A histidine near the end of a helix marked the centre of the site on the target, a DUF3253 domain-containing protein. The binder, an antibody Fv, met it with both VH and VL.

Target sequence: MTTILHSPTLDSILMVEEALQHMNYPKKTELWKALPKKMMYQTFCLIIDYLEQSGKLLMDKDGRIVWTWNPTMIKKIQKPGVKLR

Starting design: VH: DVQLQESGPSLVKPSQTLSLTCSVTGDSVTSNSWSWIRKFPGNRLEYMGYVGKRGWVYYNPSLKSRISITRDTSKNQYYLDLNSVTTEDTATYYCANHSLKYWGQGTLVTVSA VL: DIVLTQSPATLSVTPGNSVSLSCRASQSIYFFLHWYQQKSHESPRLLIKFANTLESGIPSRFSGSGSGTDFTLSINSVETEDFGMYFCQQALLLPFTFGGGTKLEIK

Co-folded model of the target and the binder:
């Protein structure tokens, strides 16, 4: 048995984006569990890396995710006690 | 101004499917994400799920295979189907936007033999 | 799921006095807590978002405080229109969950 890592489809990227917009401060695993369709965790991690590299999300030192198009939450997250990677 | 209005039957028999409609005015159903919430007798609120801007859904695991949320963009409506209902599904059902700022008036659905 | 425990279940107050309502989470939800008011035969009304941000159109006598697991809704100088049910809601994780409510009633 071999796990084959596939390149993410556009639909799978958009699915992760939409799920992230409906959670406020999830860990990667919490977001992954909330996805509408199951996805291999390695594929999910590739999508998260892409979204971070493209500036659509930020990840803090504890592995929690902030969606960057939510200015109210970005403002609160940047206060002392919350650090971004 | 966004307005939401629930409609559907007020009485459903056990084992049937509870089906509700939420009519959205003042916004396009594709411009936002839309949720269903229910309030049981005794003031317990339960988040049921949502349909997103691109049509993806989330369902509360407590409702697993019984729930379906869909939408019709031409009618500017979204829908709740809850299969195999029991008397424990008796509740007031609300539609709302995802931030839970705009709520419909609520509709009481009674499940009774 | 994250459990929210509200206390007291019922709070009797004379108009003009101030009150505080408590909501406690079973795990840290940081500041991702909202407060709602629901009067008889009405839908919930959002009062406070993200623990301490007053929603537009809500009177300034309402305020929220707290973070982590312990949160407070305060009503300064309660008015007769403030009587009803108050719910907290966590917005950190899906599914969103609600507290059991506090009934604010006239003394």
């Amino acid at each position: 048995m071999t796990t084959i890592l596939h390149s993410p489809t556009l639909d799978s990227i958009l699915m992760v984006e939409e799920a992230l917009q409906h959670m406020n401060y999830p860990k990667k695993t919490e977001l992954w569990k909330a996805l509408p369709k199951k996805m291999m965790y390695q594929t999910f991690c590739l999508i998260i890396d892409y979204l971070e590299q493209s500036g659509k999300l930020l990840m803090d030192k504890d592995g929690r995710i902030v969606w960057t198009w939510n200015p109210t939450m970005i403002k609160k997250i940047q206060k002392p006690g919350v650090k971004l990677r | 101004d966004v307005q939401l209005q629930e409609s559907g039957p007020s009485l459903v028999k056990p084992s049937q499917t509870l089906s509700l409609t939420c009519s959205v005015t003042g916004d396009s159903v594709t411009s936002n994400s839309w949720s269903w919430i229910r309030k049981f007798p005794g003031n317990r609120l339960e988040y049921m799920g949502y349909v997103g801007k691109r049509g993806w859904v989330y369902y509360n695991p407590s409702l697993k295979s019984r729930i379906s949320i869909t939408r019709d963009t031409s009618k500017n409506q979204y829908y709740l189907d809850l299969n195999s209902v029991t008397t424990e599904d008796t509740a007031t059902y609300y539609c709302a936007n995802h931030s839970l700022k705009y709520w419909g008036q609520g509709t009481l659905v009674t499940v009774s033999a | 799921d994250i459990v929210l425990t509200q206390s007291p279940a019922t709070l009797s107050v004379t108009p003009g006095n101030s009150v505080s309502l408590s909501c406690r989470a079973s795990q840290s939800i940081y500041f991702f807590l909202h407060w709602y008011q629901q009067k008889s035969h009405e839908s919930p009304r959002l009062l406070i978002k993200f623990a301490n941000t007053l929603e537009s159109g809500i009177p300034s006598r309402f305020s929220g405080s707290g973070s982590g697991t312990d949160f407070t809704l305060s009503i300064n100088s309660v008015e007769t229109e403030d009587f009803g049910m108050y719910f907290c809601q966590q917005a950190l994780l899906l599914p969103f969950t609600f507290g059991g409510g506090t009934k604010l009633e006239i003394k």

Every structure and outcome here reflects a computed view of the interface, and none was measured in a laboratory. Numbering is sequential along each chain. At the start, VH faced mainly the target helix carrying Glu18 and His22, and VL the following loop, including Asn24 and Tyr25. Each round was compared with the baseline, the best design up to that point.

## Round 1: VL 93

VL Leu93→Ile altered a CDR-L3 residue that rested against target Glu30. If this mutation was introduced, binding was predicted to improve, and the variant became the baseline. Ile93 also reached target Met23 and Pro26, while VL Leu92 gained backbone hydrogen bonds with target Asn24 and Tyr25. A closer fit between the loops probably outweighed small losses in CDR-L1.

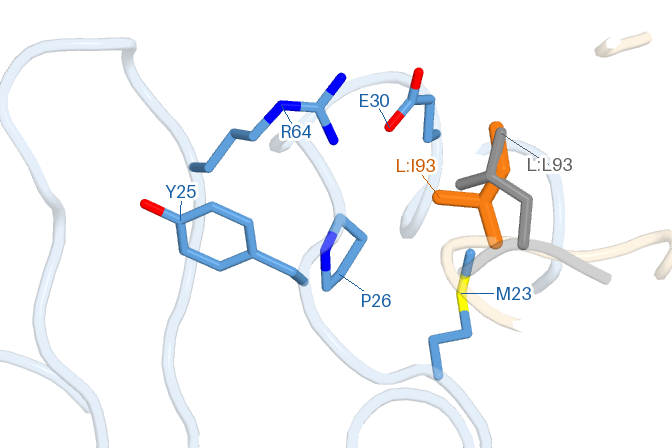
VL Leu93→Ile near target Met23, Pro26 and Glu30, with the old side chain gray, the new one orange and target residues blue. Each close-up shows one of several predicted models, with close polar atoms joined by dashes; only those that persist from model to model count as bonds in the text.

## Round 2: VL 32 and 92

VL Phe32→Gly, in CDR-L1, was paired with VL Leu92→Ala. Both original side chains lay against target Tyr25, and Phe32 also against Asn24. With these mutations, the modelled binder held the target about as firmly, and the baseline stood. Gly32 made no lasting contact, but Ala92 kept the backbone hydrogen bonds. VL Tyr30 and Phe50 picked up target Met73, perhaps compensating for the lost packing.

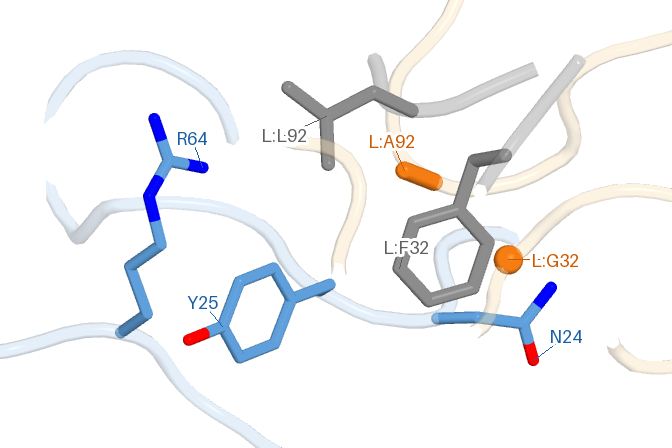
VL Phe32→Gly and Leu92→Ala beside target Asn24 and Tyr25.

## Round 3: VH 50 and VL 94

VH Tyr50→Asp, in CDR-H2, accompanied VL Leu94→Arg. Both original residues touched target His22, and Leu94 also met Met23. Introducing the pair sharply decreased predicted affinity, and it was discarded. No reliable binding pose emerged. Placing charges where an aromatic ring and a hydrocarbon chain had packed was plausibly costly, though either mutation could have been responsible.

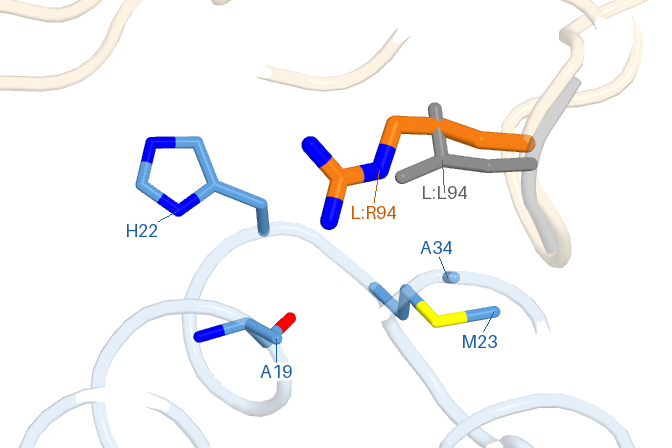
VL Leu94→Arg, laid onto the earlier design's pose, near target His22 and Met23.

## Round 4: VL 92

VL Leu92→His replaced a residue that leaned on target Tyr25 and paired with the backbone of Asn24 and Tyr25. Predicted affinity for the variant went up, and it became the baseline. The imidazole preserved the Tyr25 packing and hydrogen-bonded to target Arg64 and the Asn24 backbone, although the backbone pairing with Tyr25 lapsed. VL Tyr30 also bonded to Arg64. A ring able both to pack and to hydrogen-bond appeared to suit this partly polar patch.

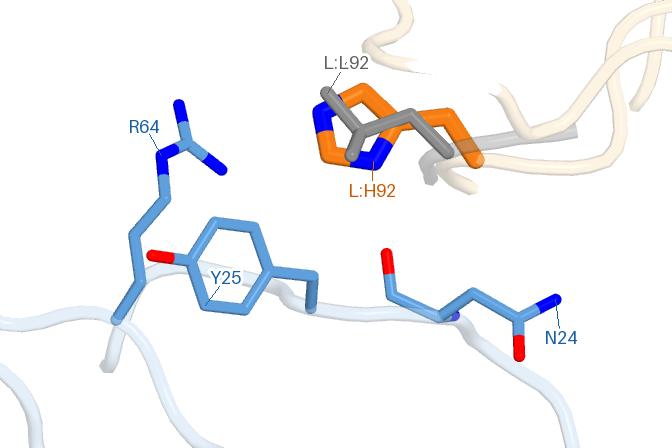
VL Leu92→His with target Asn24, Tyr25 and Arg64.

## Round 5: VL 32 and 94

VL Phe32→Gln and VL Leu94→Val changed residues that covered target Asn24 and Tyr25, and target Met23, respectively. The bottom line was much poorer predicted binding, so neither was kept. Gln32 retained Asn24 but lost Tyr25, while Val94 still reached Met23. Since glycine at VL 32 had also given up Tyr25 with little effect, that loss alone hardly explained the drop, and the shorter valine may have contributed.

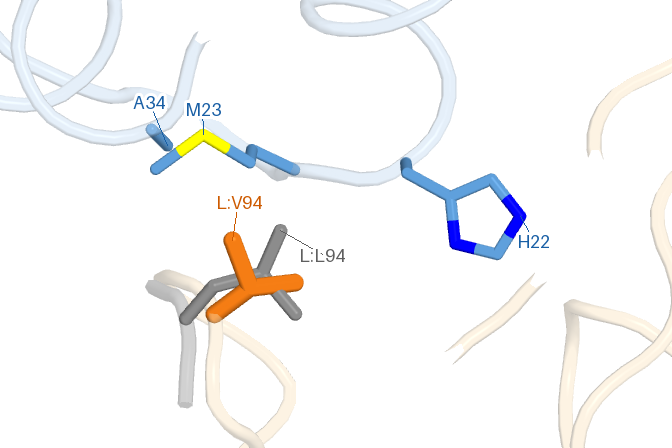
VL Leu94→Val near target His22, Met23 and Ala34.

## Round 6: VH 56

VH Trp56→Lys exchanged a CDR-H2 indole that spread across target Asp11, Met15, Glu18 and Pro36. If lysine was placed here, binding was expected to weaken greatly, and the baseline stayed. The complex could no longer be modelled with confidence. Despite the nearby acids, a flexible, charged side chain was probably a poor cover for the methionine and proline.

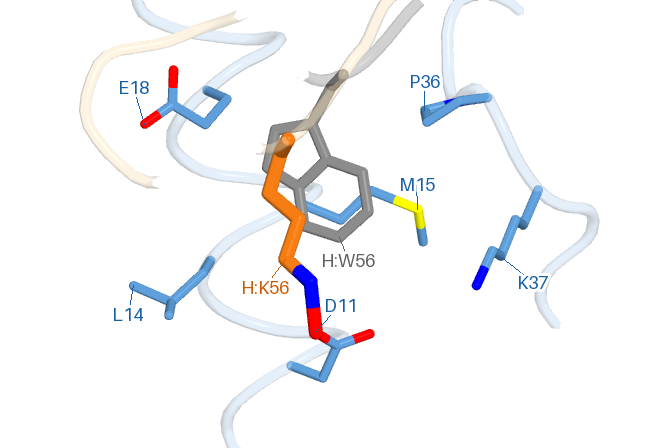
VH Trp56→Lys among target Asp11, Met15, Glu18 and Pro36.

## Round 7: VL 32

VL Phe32→Tyr added a hydroxyl to the ring lying against target Asn24 and Tyr25. With tyrosine, the binder was predicted to hold the target more firmly, and the mutation was carried forward. Tyr32 touched the same residues and formed no new hydrogen bond, so the contacts left the gain unexplained.

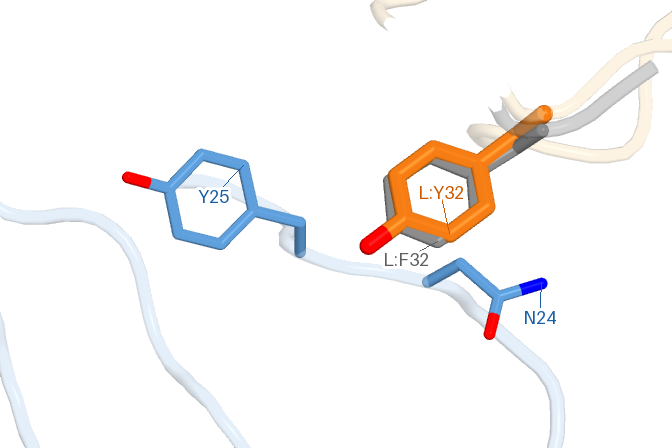
VL Phe32→Tyr against target Asn24 and Tyr25.

## Round 8: VL 32, 50, 93 and 94

This round combined VL Tyr32→Phe, Phe50→Leu, Ile93→Arg and Leu94→Glu. On the target, Tyr32 had covered Asn24 and Tyr25, Phe50 of CDR-L2 had grazed Asn24, Ile93 had met Met23, Pro26 and Glu30, and Leu94 had touched Met23. Introducing the set greatly decreased computed affinity, and it was dropped. No dependable pose remained. The charges beside target Met23 were a likely cause, although no mutation was isolated.

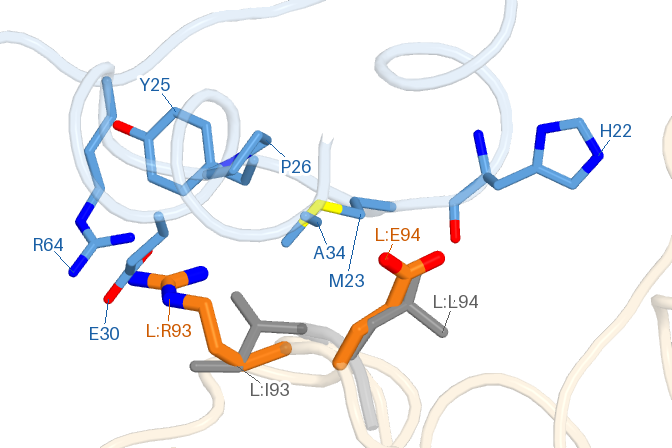
VL Ile93→Arg and Leu94→Glu, laid onto the earlier design's pose, around target Met23, Pro26 and Glu30.

## Round 9: VH 56 and 58, VL 91 and 96

VH Trp56→Val and Tyr58→Trp came with VL Ala91→Asp and Phe96→His. Trp56 had spanned target Met15, Glu18, Pro36 and Lys37, and Tyr58 had touched target Ala34. In CDR-L3, the Ala91 backbone had bonded to target Asn24, while Phe96 only brushed target His22. Predicted affinity rose, and all four mutations entered the baseline.

Val56 settled on target Leu14 and Met15, while Trp58 took over Pro36 and hydrogen-bonded to the Ala34 backbone. Asp91 engaged target Asn24 through both side chain and backbone, and His96 packed against target His22 and bonded to its backbone. Continued nonpolar cover may explain why valine was accepted where lysine was not, but the gain belonged to the set.

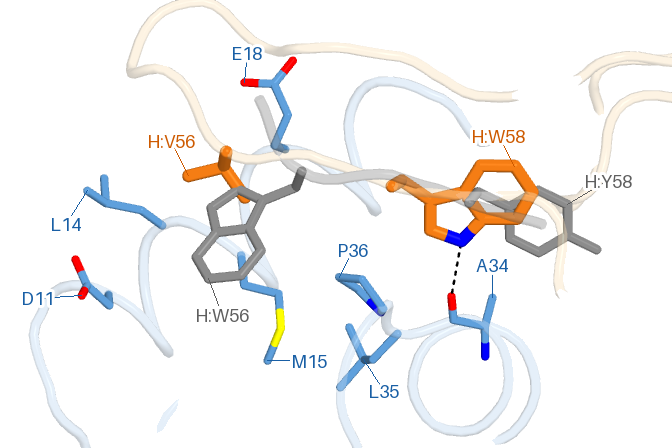
VH Trp56→Val and Tyr58→Trp near target Leu14, Met15, Ala34 and Pro36.

## Round 10: VL 31 and 93

VL Phe31→Gln changed a CDR-L1 residue with no persistent target contact, and VL Ile93→Leu reverted one that now touched only target Met23 and Glu30. The net result was improved predicted binding, and both were adopted. Gln31 also stayed clear of the target, while Leu93 added Pro26. As in round 1, the favored variant reached that proline, suggesting that fit mattered more than the particular isomer, though Gln31 may have contributed.

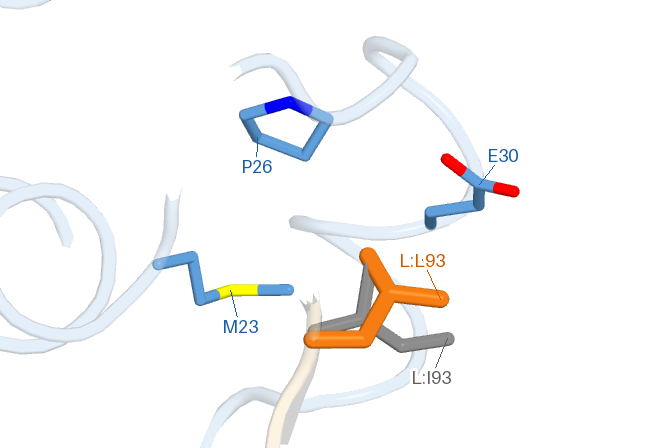
VL Ile93→Leu against target Met23, Pro26 and Glu30.

## Round 11: VH 53 and 98, VL 30 and 93

The mutations were VH Lys53→Tyr and His98→Lys, with VL Tyr30→His and Leu93→Arg. Lys53 had skimmed target Glu18 and Gln21, and His98, in CDR-H3, had packed against target Gln21 and His22 and bonded to the Gln21 backbone. Tyr30 had engaged target Tyr25 and Arg64, and Leu93 target Met23, Pro26 and Glu30. If all were introduced, modelled binding weakened greatly, so the baseline stood.

Tyr53 reached target Leu14, and Lys98 bonded to the Gln21 side chain instead of its backbone. His30 lost target Arg64, while Arg93 gave up Pro26 and formed a salt bridge with Glu30. That ion pair evidently could not offset the combined disruption.

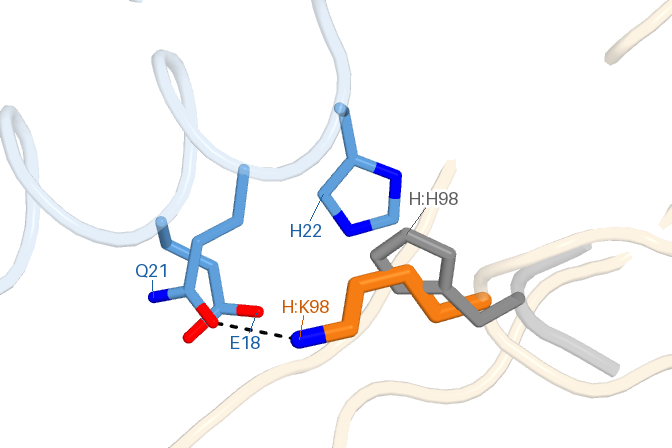
VH His98→Lys beside target Glu18, Gln21 and His22.

## Round 12: VH 58 and VL 30

VH Trp58→Tyr and VL Tyr30→Phe altered rings that hydrogen-bonded to the target's Ala34 backbone and Arg64, respectively. With both, the binder was expected to hold the target about as firmly, and the baseline was retained. Those bonds disappeared, but Tyr58 still packed against target Pro36, and Phe30 against target Tyr25 and Arg64. Packing therefore seemed the main contribution of these positions.

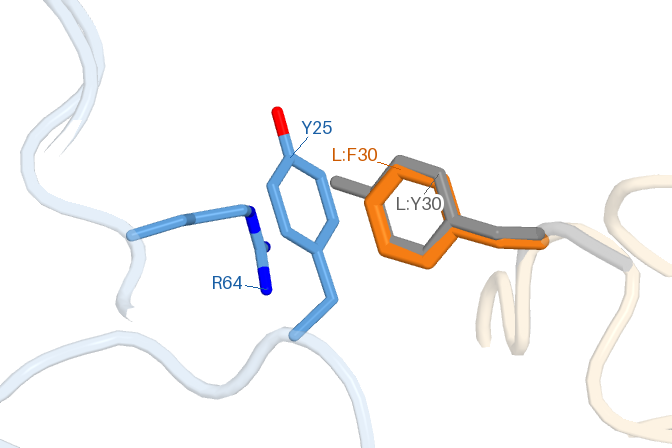
VL Tyr30→Phe next to target Tyr25 and Arg64.

## Round 13: VH 50 and 57, VL 27 and 94

VH Tyr50→Asp and Val57→Thr were combined with VL Gln27→Leu and Leu94→Val. Tyr50 had lain against target Glu18 and His22 and bonded to the Ala19 backbone, while Leu94 had contacted target Ala19, His22 and Met23. Val57 and Gln27 had only grazed target Pro36 and Glu30, respectively. Introducing these mutations cut predicted affinity severely, and none was kept.

Asp50 bonded to target His22 but lost Glu18 and Ala19, and Val94 also lost Ala19. Thr57 and Leu27 remained peripheral. Asp50 and Val94 had each appeared in an earlier steep decline, which cast suspicion on both, though neither was tested alone.

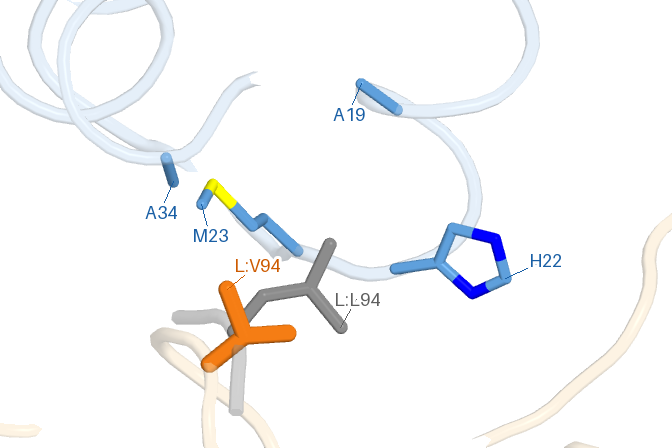
VL Leu94→Val near target Ala19, His22 and Met23.

## Round 14: VL 91

VL Asp91→Tyr replaced a residue that hydrogen-bonded to target Asn24 through both its carboxylate and its backbone. Predicted affinity for the variant went down, and aspartate stayed. Tyr91 kept only a backbone bond to the Asn24 side chain. A compact acceptor probably matched the asparagine better than a bulky ring.

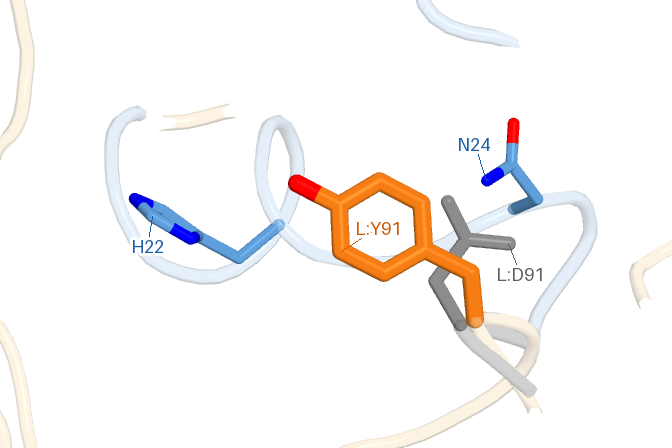
VL Asp91→Tyr beside target His22 and Asn24.

## Round 15: VH 53

VH Lys53→Ala shortened a CDR-H2 side chain in marginal contact with target Glu18 and Gln21. On balance, predicted binding was essentially unaffected, and the baseline remained. Ala53 still brushed Glu18, and the lysine's charge had apparently contributed little despite the neighboring acid.

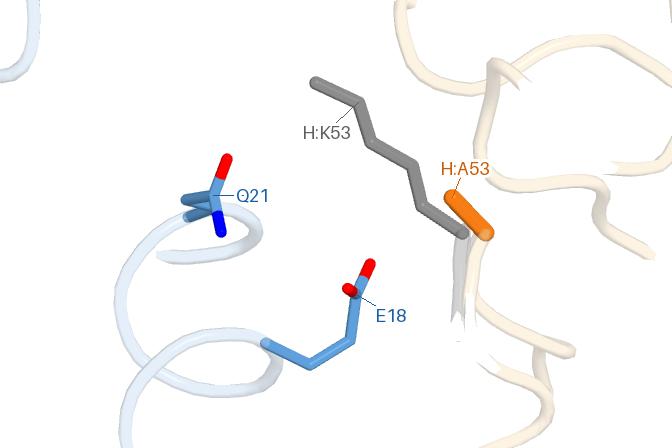
VH Lys53→Ala near target Glu18 and Gln21.

## Round 16: VL 32

VL Tyr32→Ile replaced the ring covering target Asn24 and Tyr25. If isoleucine was introduced, binding was computed to weaken, so tyrosine was kept. Like glutamine earlier, Ile32 touched Asn24 but missed Tyr25. A flat ring probably fitted best, although glycine's tolerance alongside VL Ala92 suggested that the loss could be absorbed in some settings.

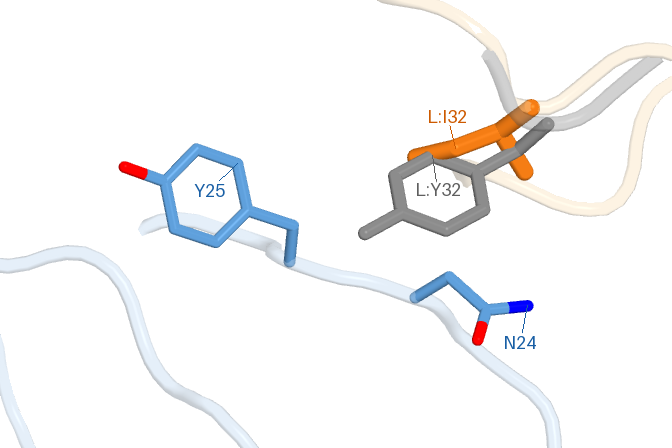
VL Tyr32→Ile with target Asn24 and Tyr25.

## Round 17: VH 33 and 54

VH Ser33→Arg changed a CDR-H1 residue hydrogen-bonded to target Glu18 and His22, and VH Arg54→His one that rested on target Leu14. With the pair, the modelled binder held the target about as firmly, and the baseline was unchanged. Arg33 formed a salt bridge with Glu18 and bonded to target Gln21, while His54 kept Leu14. VH His98 lost its packing on Gln21 and VL Leu94 lost target Ala19, which may have cancelled any benefit.

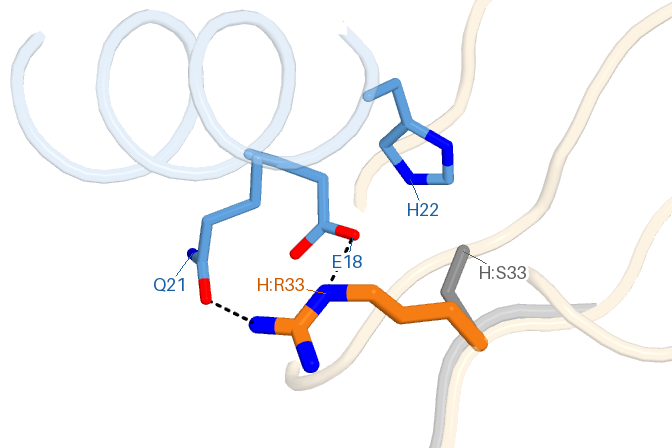
VH Ser33→Arg among target Glu18, Gln21 and His22.

## What the target asked of a binder

The best design came from round 10 and was predicted, with a confidently modelled interface, to bind far better than the start. It carried VH Trp56→Val and Tyr58→Trp, and VL Phe31→Gln, Phe32→Tyr, Ala91→Asp, Leu92→His and Phe96→His.

Final design: VH: DVQLQESGPSLVKPSQTLSLTCSVTGDSVTSNSWSWIRKFPGNRLEYMGYVGKRGVVWYNPSLKSRISITRDTSKNQYYLDLNSVTTEDTATYYCANHSLKYWGQGTLVTVSA VL: DIVLTQSPATLSVTPGNSVSLSCRASQSIYQYLHWYQQKSHESPRLLIKFANTLESGIPSRFSGSGSGTDFTLSINSVETEDFGMYFCQQDHLLPHTFGGGTKLEIK

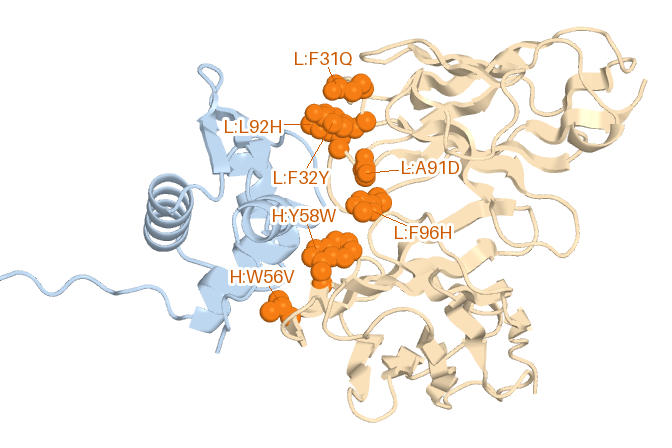
The whole final complex, with the target pale blue, the binder pale orange and side chains differing from the start as orange spheres.

The predictions favored surrounding target His22 with the rings of VH Tyr50, VH His98 and VL His96, together with VL Leu94. Along the target's Asn24–Tyr25 loop, they favored a small acceptor at VL 91, histidine at VL 92 and an aromatic residue, preferably tyrosine, at VL 32. Nonpolar packing suited the flanks: leucine or isoleucine at VL 93 against target Met23 and Pro26, a hydrophobic residue at VH 56 over target Met15, and aromatic rings at VH 58 and VL 30. VH 53 needed little.

The predictions disfavored lysine at VH 56, tyrosine at VL 91 and isoleucine at VL 32. On evidence from combined mutations only, they also argued against charges at VH 50, VL 93 and VL 94, and against shortening VL Leu94. Neither variant with a new salt bridge to the target's glutamates improved predicted binding, whereas close packing and short polar contacts accompanied the gains.